The target is flavin reductase, with the sequence: MDIPPAAAALRTVLGEFVTGVTVLTVGGPLPHGMTANSFTSVSLDPPLVLLCVSRDSLMSACLADADGFGISVLAAGQEHLARHFADRRRQPGHAQFTSVGWSPGERTGAPLLHGALAWLECRPWRCHDGGDHVIVVGRLVAARTAADSDALIFRRGRFDRYGNPRPAAGRRHIQPLLKEAQ

The starting minibinder has the sequence: MKEILIGGLEVDLKVLEAEYAKTGSKNDERYVEFTRKVIEFLKNGELDKAIELKDKVLSNDDPELEEFKDFVAVQMWMVYKQLSGWKDGSLDDN

Folding the sequences together gives this model.
């Protein structure tokens, strides 16, 4: 058994907590992308976010050497990207991105995936011990929203679409408050 | 699993060669040369030789090689993870 029974039971319980879905990316001569649902906001001043990345992952090694990284917040129609960047059988390196629409982030060079709800670019801020994971805190240097669309969500090991089955009372206008670092 | 890995490295090599052709930089040359050797060793079933080459590069304390050492560490970690079959980027891990 590759996972102890206690860990599998814990994963089931933790899976009740619904999350959005992101793809974390690092650019450079050996780019890498990895699907993650551990993203959370931390602070607006300074502007901080975090993700938890397994110590045993290639992404943890890529981040250790990276000057920056990107985060693409996936839309409901992007389940195929979520599956692609979670698939351990995917070809490594640049081949990960040959069938994917992306552009390099202007601040970090990290691949930002076309069609996402939002794109974030970070410089590493701090890393903290998270047991079998590293808690990677990033300082935002760019943040952009895209057109309003349904979110991709993850619960109980399954992808789904966040949407309102009844029409919303009206579109809420949300002003971005994030400041880009210089 | 080895065929998928080698295919990905060959895509990397093409991109790295194009970048070296544009820049002429010593680091881009090093990336190309190391990647070629790793592909050759993997095709010949000589993973131990690729590990030996990695160890020689990582043990060199020339500060000019720091970016190259980072590249080598990440590429060989990628090779290791792909050959071992451990999941990277799994949502079930978080």
């Amino acid at each position: 058994m590759d996972i102890p029974p206690a860990a599998a039971a814990l994963r089931t319980v933790l899976g009740e907590f619904v999350t959005g879905v992101t793809v974390l990316t690092v650019g450079g001569p050996l780019p890498h992308g990895m699907t993650a649902n551990s993203f959370t906001s931390v602070s607006l001043d300074p502007p901080l976010v975090l993700l938890c990345v397994s110590r045993d992952s290639l992404m943890s090694a890529c981040l250790a050497d990276a000057d920056g990284f990107g985060i693409s917040v996936l839309a409901a129609g992007q389940e195929h990207l979520a599956r692609h960047f979670a698939d351990r059988r995917r070809q490594p390196g640049h081949a990960q991105f040959t069938s994917v629409g992306w552009s390099p982030g202007e601040r970090t060079g990290a691949p930002l995936l076309h069609g996402a709800l939002a794109w974030l670019e970070c410089r590493p801020w701090r890393c903290h011990d998270g047991g079998d994971h590293v808690i990677v805190v990033g300082r935002l240097v760019a943040a952009r929203t895209a057109a309003d669309s349904d979110a991709l969500i993850f619960r109980r090991g399954r992808f789904d679409r966040y949407g309102n089955p009844r029409p919303a009372a009206g579109r809420r206008h949300i002003q971005p408050l994030l400041k880009e670092a210089q | 699993m080895k065929e998928i890995l080698i295919g990905g490295l060959e895509v990397d090599l093409k991109v790295l060669e194009a970048e070296y052709a544009k820049t002429g930089s010593k680091n881009d040359e090093r990336y190309v040369e190391f990647t070629r050797k790793v592909i050759e060793f993997l095709k010949n079933g000589e993973l131990d030789k690729a590990i030996e080459l990695k160890d020689k590069v990582l043990s060199n304390d020339d500060p000019e090689l720091e970016e190259f050492k980072d590249f080598v560490a990440v590429q060989m970690w990628m090779v290791y993870k792909q050959l071992s079959g451990w999941k990277d980027g799994s949502l079930d891990d978080n």

Every structure and binding outcome described here is a computational prediction, not a measurement.

## F71Y

Binder Phe71, in helix 4, rests against the target's Pro29 and Leu30. Is predicted binding enhanced by F71Y?

No, it is diminished, and the starting design remains the parent sequence. The variant cannot be placed reliably on the target. Perhaps this nonpolar patch offers the added hydroxyl neither room nor a hydrogen-bond partner.

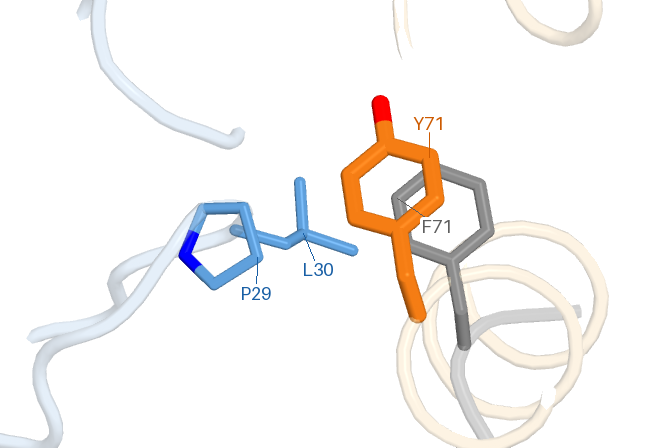
F71Y beside target Pro29 and Leu30, with the old side chain in gray, the new one in orange and target residues in blue. In every panel, a dashed line is a polar contact in that particular model; some don't hold up in repeat predictions, and the text doesn't count them.

## S90M

Binder Ser90, in the C-terminal loop, grazes target Ala86. True or false: relative to the parent sequence, S90M is predicted to favor binding.

False; modelled binding is about the same, and the replacement is dropped. Met90 finds no lasting partner. Changes elsewhere may cancel out: binder Asn94 reaches target Phe154, for example, while binder Met78 leaves target Pro92.

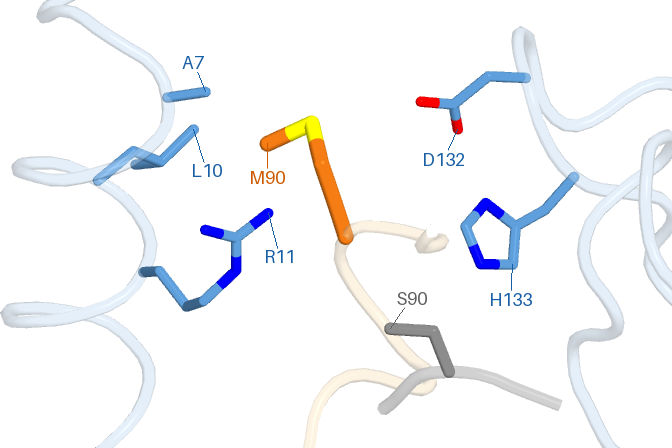
S90M near target Leu10, Arg11 and His133, with the old binder overlaid on the new pose.

## F71I+M78L+D93T

Binder Phe71 meets target Pro29 and Leu30, binder Met78 meets target Leu58 and Pro92, and binder Asp93 forms a salt bridge with target Arg11. Rank F71I+M78L+D93T against the parent sequence: which is predicted to bind more strongly?

The parent sequence does, by a wide computed margin, and it stays. No dependable arrangement emerges for the variant. Losing the ring at binder position 71 is a plausible cause, but the three replacements cannot be judged separately.

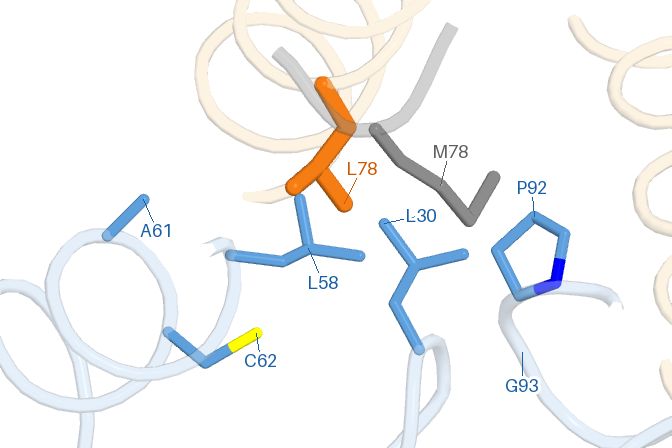
M78L among target Leu30, Leu58, Cys62 and Pro92.

## V11I+K81Q+L91P

Binder Val11 touches target His94 and Ala95, and binder Lys81 hydrogen-bonds to the backbone of target Asp56. Binder Leu91 nestles among target Thr35, Ala36, Asn37, Phe154 and Phe159. Does V11I+K81Q+L91P enhance predicted binding?

No, it is essentially unaltered, so the parent sequence stands. Ile11 adds target Thr98, Gln81 keeps the hydrogen bond, and Pro91 retains the leucine's partners except Ala36. Binder Asp88 loses its hydrogen bonds to target His32 and Leu58. Each new side chain seems to do roughly the old one's job.

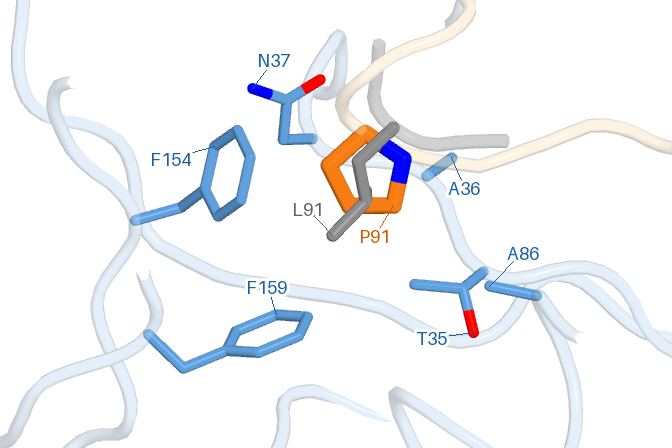
L91P beside target Thr35, Ala36, Asn37, Phe154 and Phe159.

## D12L

Binder Asp12, in helix 1, lies against target His94 and hydrogen-bonds to its backbone. True or false: D12L is expected to favor binding.

False; it is predicted to disfavor binding severely and is discarded. The binder no longer settles convincingly on the target. Leucine resembles aspartate in shape but its side chain cannot accept a hydrogen bond, which suggests that this bond helps anchor helix 1.

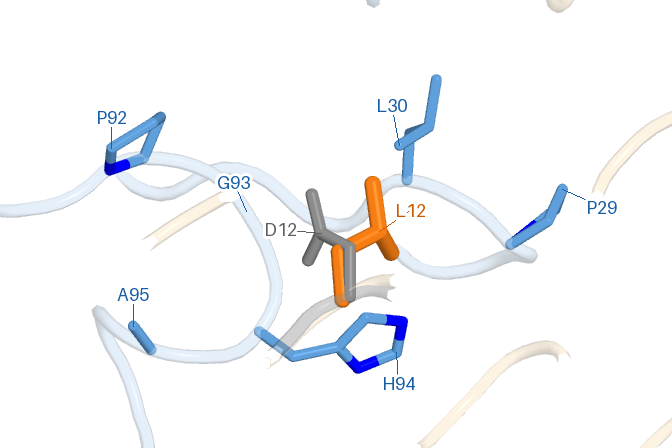
D12L near target Leu30, Gly93 and His94, with the variant overlaid on the earlier pose.

## N94E

Asn94, the binder's last residue, only brushes target His133. Which should bind more strongly, N94E or the parent sequence?

Neither; the predictions look equivalent, and Asn94 stays. Glu94 makes a salt bridge with target Arg83, while binder Asp88 loses hydrogen bonds to target Leu58 and Arg90. A charge pair at a mobile chain end may be worth little, or those losses may offset it.

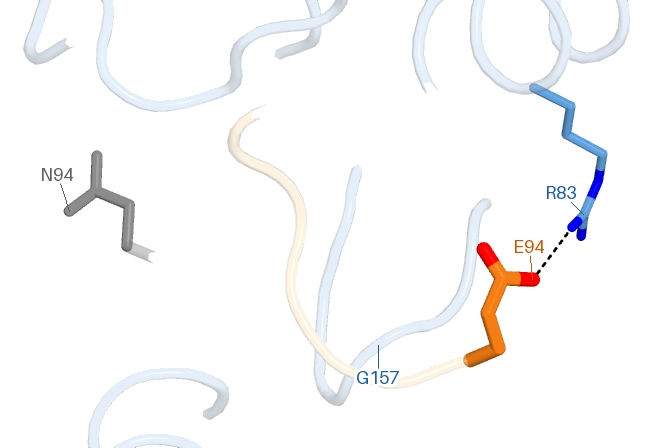
N94E with target Arg83 and Gly157, the old binder superimposed on the new pose.

## A73R

Binder Ala73, in helix 4, has no consistent contact with the target. Is predicted binding enhanced by A73R?

Yes, it is enhanced, and this variant becomes the parent sequence. Arg73 only just reaches target Asp65, so direct contact explains little. The benefit may be electrostatic: binder Asp70 sits close to that same aspartate, and a nearby positive charge could ease their repulsion.

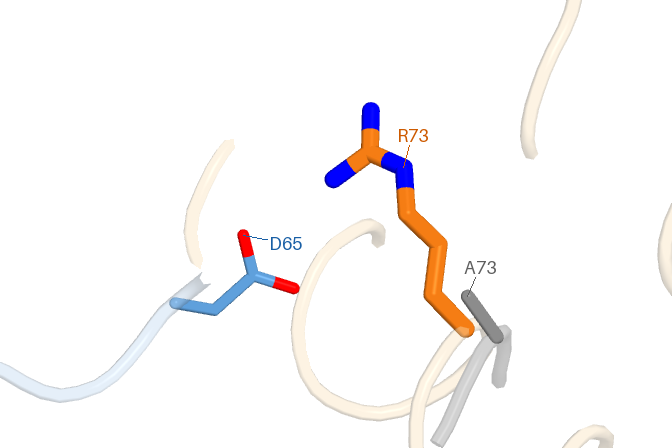
A73R and target Asp65.

## G89I

Binder Gly89, in the C-terminal loop, skims target Met34 and Thr35. True or false: G89I would favor modelled binding.

False; predicted binding is essentially unaffected, and glycine is retained. Ile89 leans against target Arg88, and the binder shifts on the target. The rearrangement may cost about as much as the new contact provides.

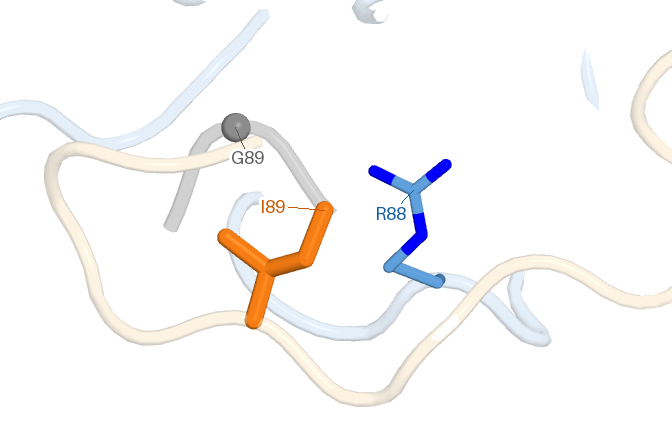
G89I beside target Arg88, with the old binder overlaid on the new pose.

## Q75F

Binder Gln75, in helix 4, lies against target Leu30. Rank Q75F against the parent sequence: which has the stronger predicted binding?

Neither; they look equivalent, so Gln75 remains. Phe75 meets the same leucine, and a few contacts appear elsewhere, including a hydrogen bond from binder Gln82 to the backbone of target Arg90. These bring no evident benefit. Glutamine may already cover the leucine adequately.

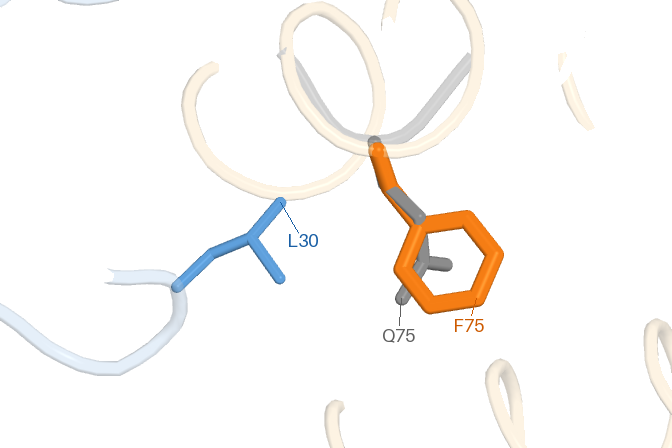
Q75F next to target Leu30.

## K87F

In the parent sequence, binder loop residue Lys87 makes only glancing contact with target Asp56 and Ser57. Does K87F enhance predicted binding?

Yes, greatly, and it is carried forward. Phe87 fits among target His32, Leu58, Arg88, Arg90 and Pro92. Binder Asp88 gains close contact with target His32 and Met34, and binder Gln82 hydrogen-bonds to the backbone of target Arg90. The ring probably fills a pocket lined by nonpolar groups and the arginines' hydrocarbon stems, steadying the surrounding loop.

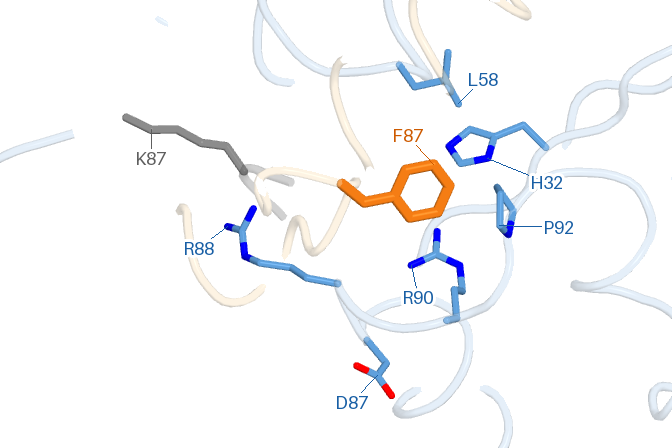
K87F among target His32, Leu58, Arg88, Arg90 and Pro92, the old binder superimposed on the new pose.

## W86K

Binder Trp86, in the same loop, rests on target Arg88. True or false: relative to the parent sequence, W86K is predicted to favor binding.

True, and it joins the parent sequence. Lys86 lightly contacts target Asp56 and Arg88, while binder Lys81 gains a salt bridge to that aspartate. The bulky indole appears dispensable, and a flexible, positive side chain may better suit a spot near an acidic residue.

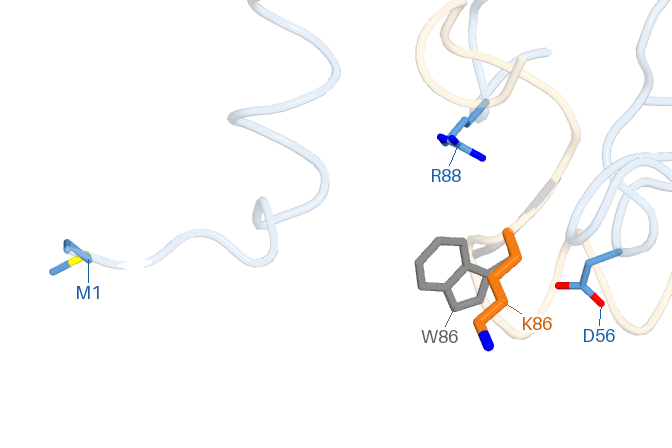
W86K with target Met1, Asp56 and Arg88.

## F87G

Binder Phe87 sits among target His32, Leu58, Arg88, Arg90 and Pro92, and its backbone hydrogen-bonds to Arg88. Which is expected to bind more strongly, F87G or the parent sequence?

The parent sequence is far stronger in the prediction and is kept. Gly87 preserves only the backbone bond, and binder Gln82 loses its bond to target Arg90. The value of this position seems to lie in the ring, though glycine may also loosen the loop.

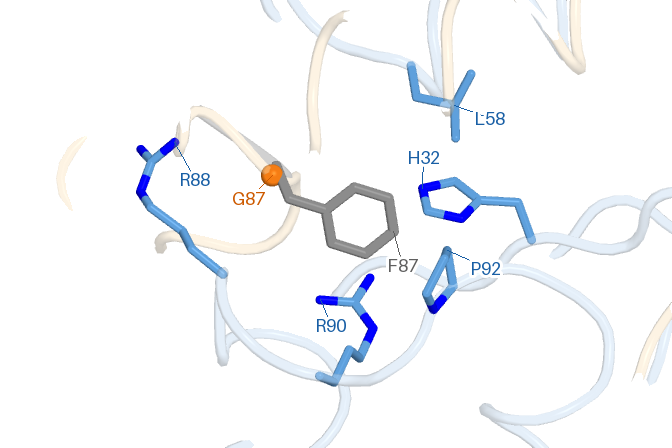
F87G amid target His32, Leu58, Arg88, Arg90 and Pro92.

## V74L

Binder Val74, in helix 4, contacts target Leu30 and Cys62. Is computed binding enhanced by V74L?

No, it is essentially unaltered, and valine stays. Leu74 trades target Leu30 for Ala61 while keeping Cys62. Binder Lys81 now touches target Ser57, but binder Trp77 loses its hydrogen bond to that serine. The longer side chain apparently redistributes contact without improving it.

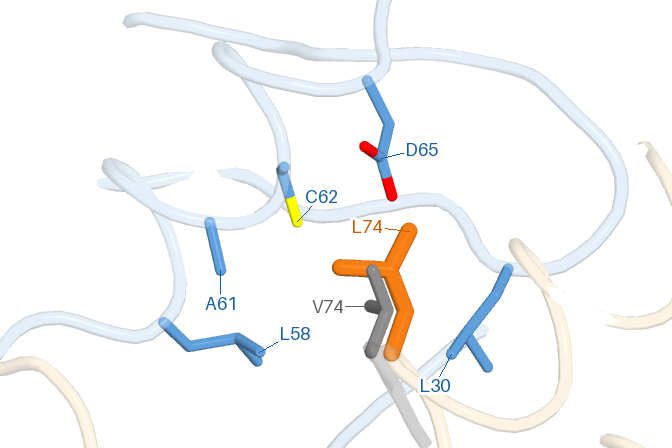
V74L near target Leu30, Ala61 and Cys62.

## I4F+F71D+D93E

Binder Ile4 touches target Gln91, binder Phe71 covers target Pro29 and Leu30, and binder Asp93 now pairs with target Arg88. True or false: I4F+F71D+D93E should favor binding.

False; it is predicted to disfavor binding heavily and is set aside. Its placement is too uncertain for contacts to be read. A charge against the nonpolar Pro29 and Leu30 is a likely liability, consistent with the other variants lacking Phe71, but either accompanying replacement could contribute.

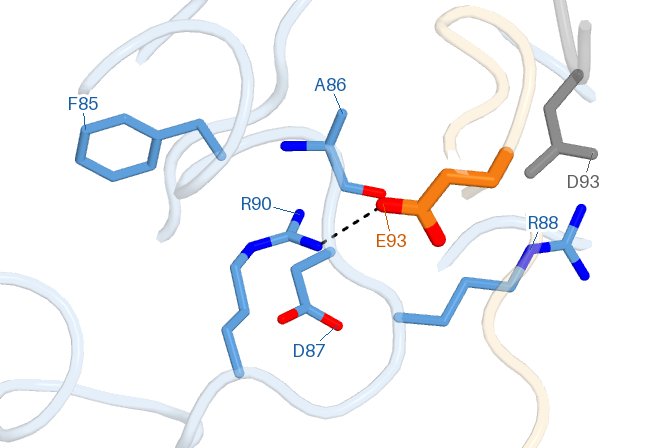
D93E near target Asp87, Arg88 and Arg90.

## D70K+W77A+K81T

Along helix 4, binder Asp70 abuts the like-charged target Asp65. Binder Trp77 lies on target Leu58 and Ala61 and bonds to the backbone of Ser57, while binder Lys81 holds target Asp56 by a salt bridge and a hydrogen bond. How does D70K+W77A+K81T rank against the parent sequence?

The variant appears stronger in the prediction and becomes the parent sequence. Lys70 contacts target Asp65, Ala77 scarcely reaches target Leu58 and Ala61, and Thr81 settles against Leu58. Binder Asp12 also gains target Leu30. Relief of charge repulsion may outweigh the lost contacts, although no variant isolates it.

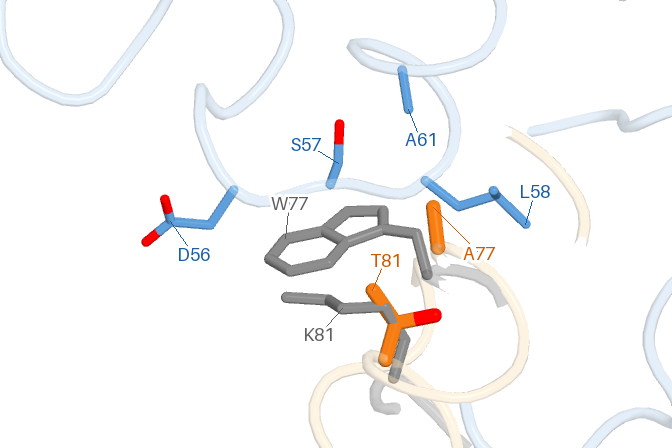
W77A+K81T beside target Asp56, Ser57, Leu58 and Ala61.

## A77S

Binder Ala77 is in faint contact with target Leu58 and Ala61. Does A77S enhance predicted binding?

No, it is essentially unaltered, and alanine remains. Ser77 grazes the same residues along with target Ser57. Both side chains are probably too short to engage this surface much.

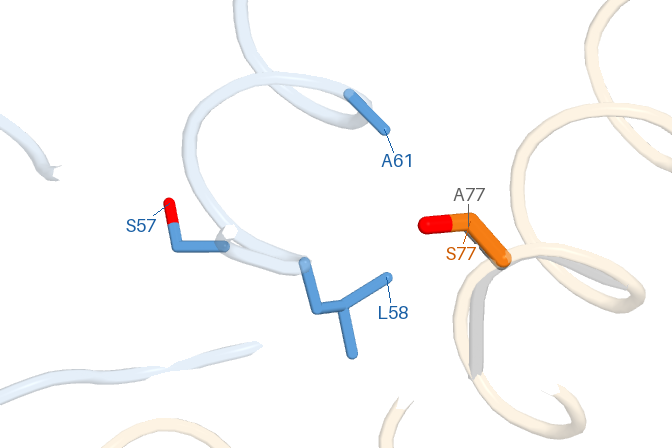
A77S with target Ser57, Leu58 and Ala61.

## G8T

Binder Gly8, in helix 1, lightly brushes target Gln91 and Pro92. True or false: G8T is expected to favor binding.

False; it disfavors modelled binding and is not kept. Thr8 hydrogen-bonds to target Gln91 and presses against Pro92. However, binder Ile4 loses target Arg89 and Gln91, and binder Thr81 loses target Leu58. The branched side chain may act as a wedge where glycine allows a close approach.

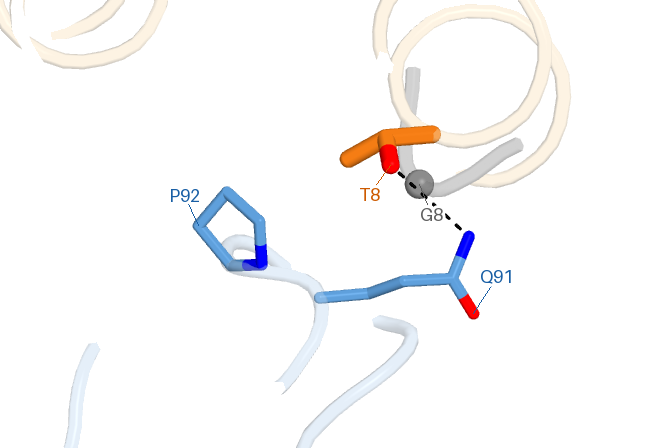
G8T beside target Gln91 and Pro92.

## M78Q

Binder Met78, in helix 4, contacts target Leu58 and Pro92. Rank M78Q against the parent sequence: which is predicted to bind more strongly?

Neither; they look equivalent, and methionine stays. Gln78 keeps both partners, suggesting that a long, flexible shape matters more here than strictly nonpolar character.

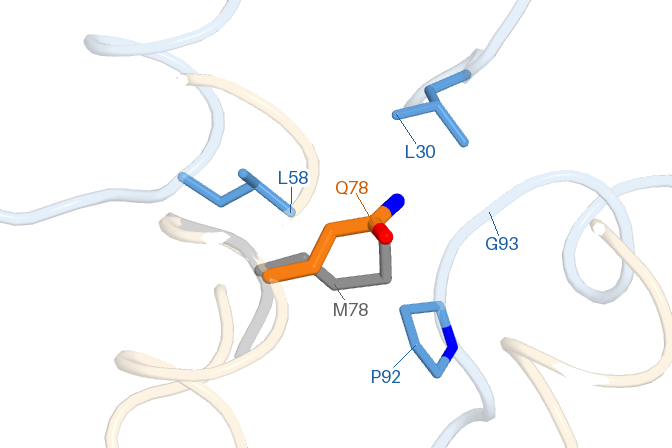
M78Q among target Leu30, Leu58, Pro92 and Gly93.

## What the target wants

The best design overall carries D70K+A73R+W77A+K81T+W86K+K87F. It is predicted to bind far better than the start, with a confidently modelled interface.

Its sequence is: MKEILIGGLEVDLKVLEAEYAKTGSKNDERYVEFTRKVIEFLKNGELDKAIELKDKVLSNDDPELEEFKKFVRVQMAMVYTQLSGKFDGSLDDN

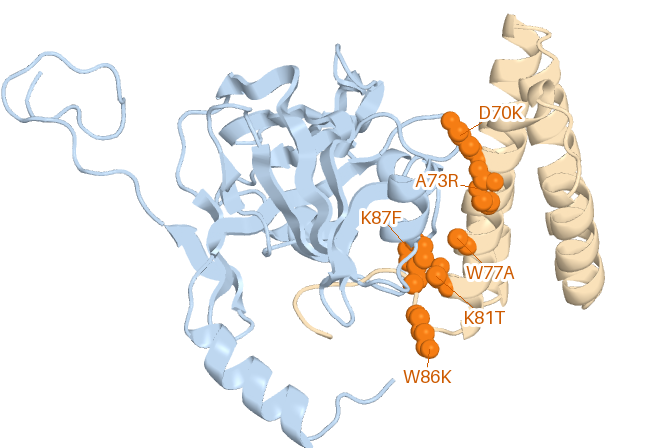
The whole final complex, with the target in pale blue, the binder in pale orange and side chains that differ from the start as orange spheres.

The predictions favor two phenylalanines on the binder. Phe87, the best supported, fills the site formed by target His32, Leu58, Arg88, Arg90 and Pro92, where lysine and glycine do far worse. Phe71 covers target Pro29 and Leu30, where even tyrosine is unfavorable. In binder helix 1, they favor Asp12 for its bond to the backbone of target His94, and a small Gly8 beside target Gln91 and Pro92.

Positive charge appears welcome near the target's Asp65, which meets binder Lys70 and forms a salt bridge with binder Arg73 in the final model. Lysine is also preferred to tryptophan at binder position 86. Further along that loop, Asp88 hydrogen-bonds to target His32 and nearby backbone, Leu91 supplies nonpolar contact with target Phe154 and Phe159, and Asp93 pairs with target Arg88, though none of these is tested alone.

Binder positions 74, 75, 77, 78, 89, 90 and 94 each tolerate a replacement with little predicted effect, so an extra contact need not mean a gain. The predictions argue against removing either phenylalanine, putting leucine in place of Asp12, or crowding position 8.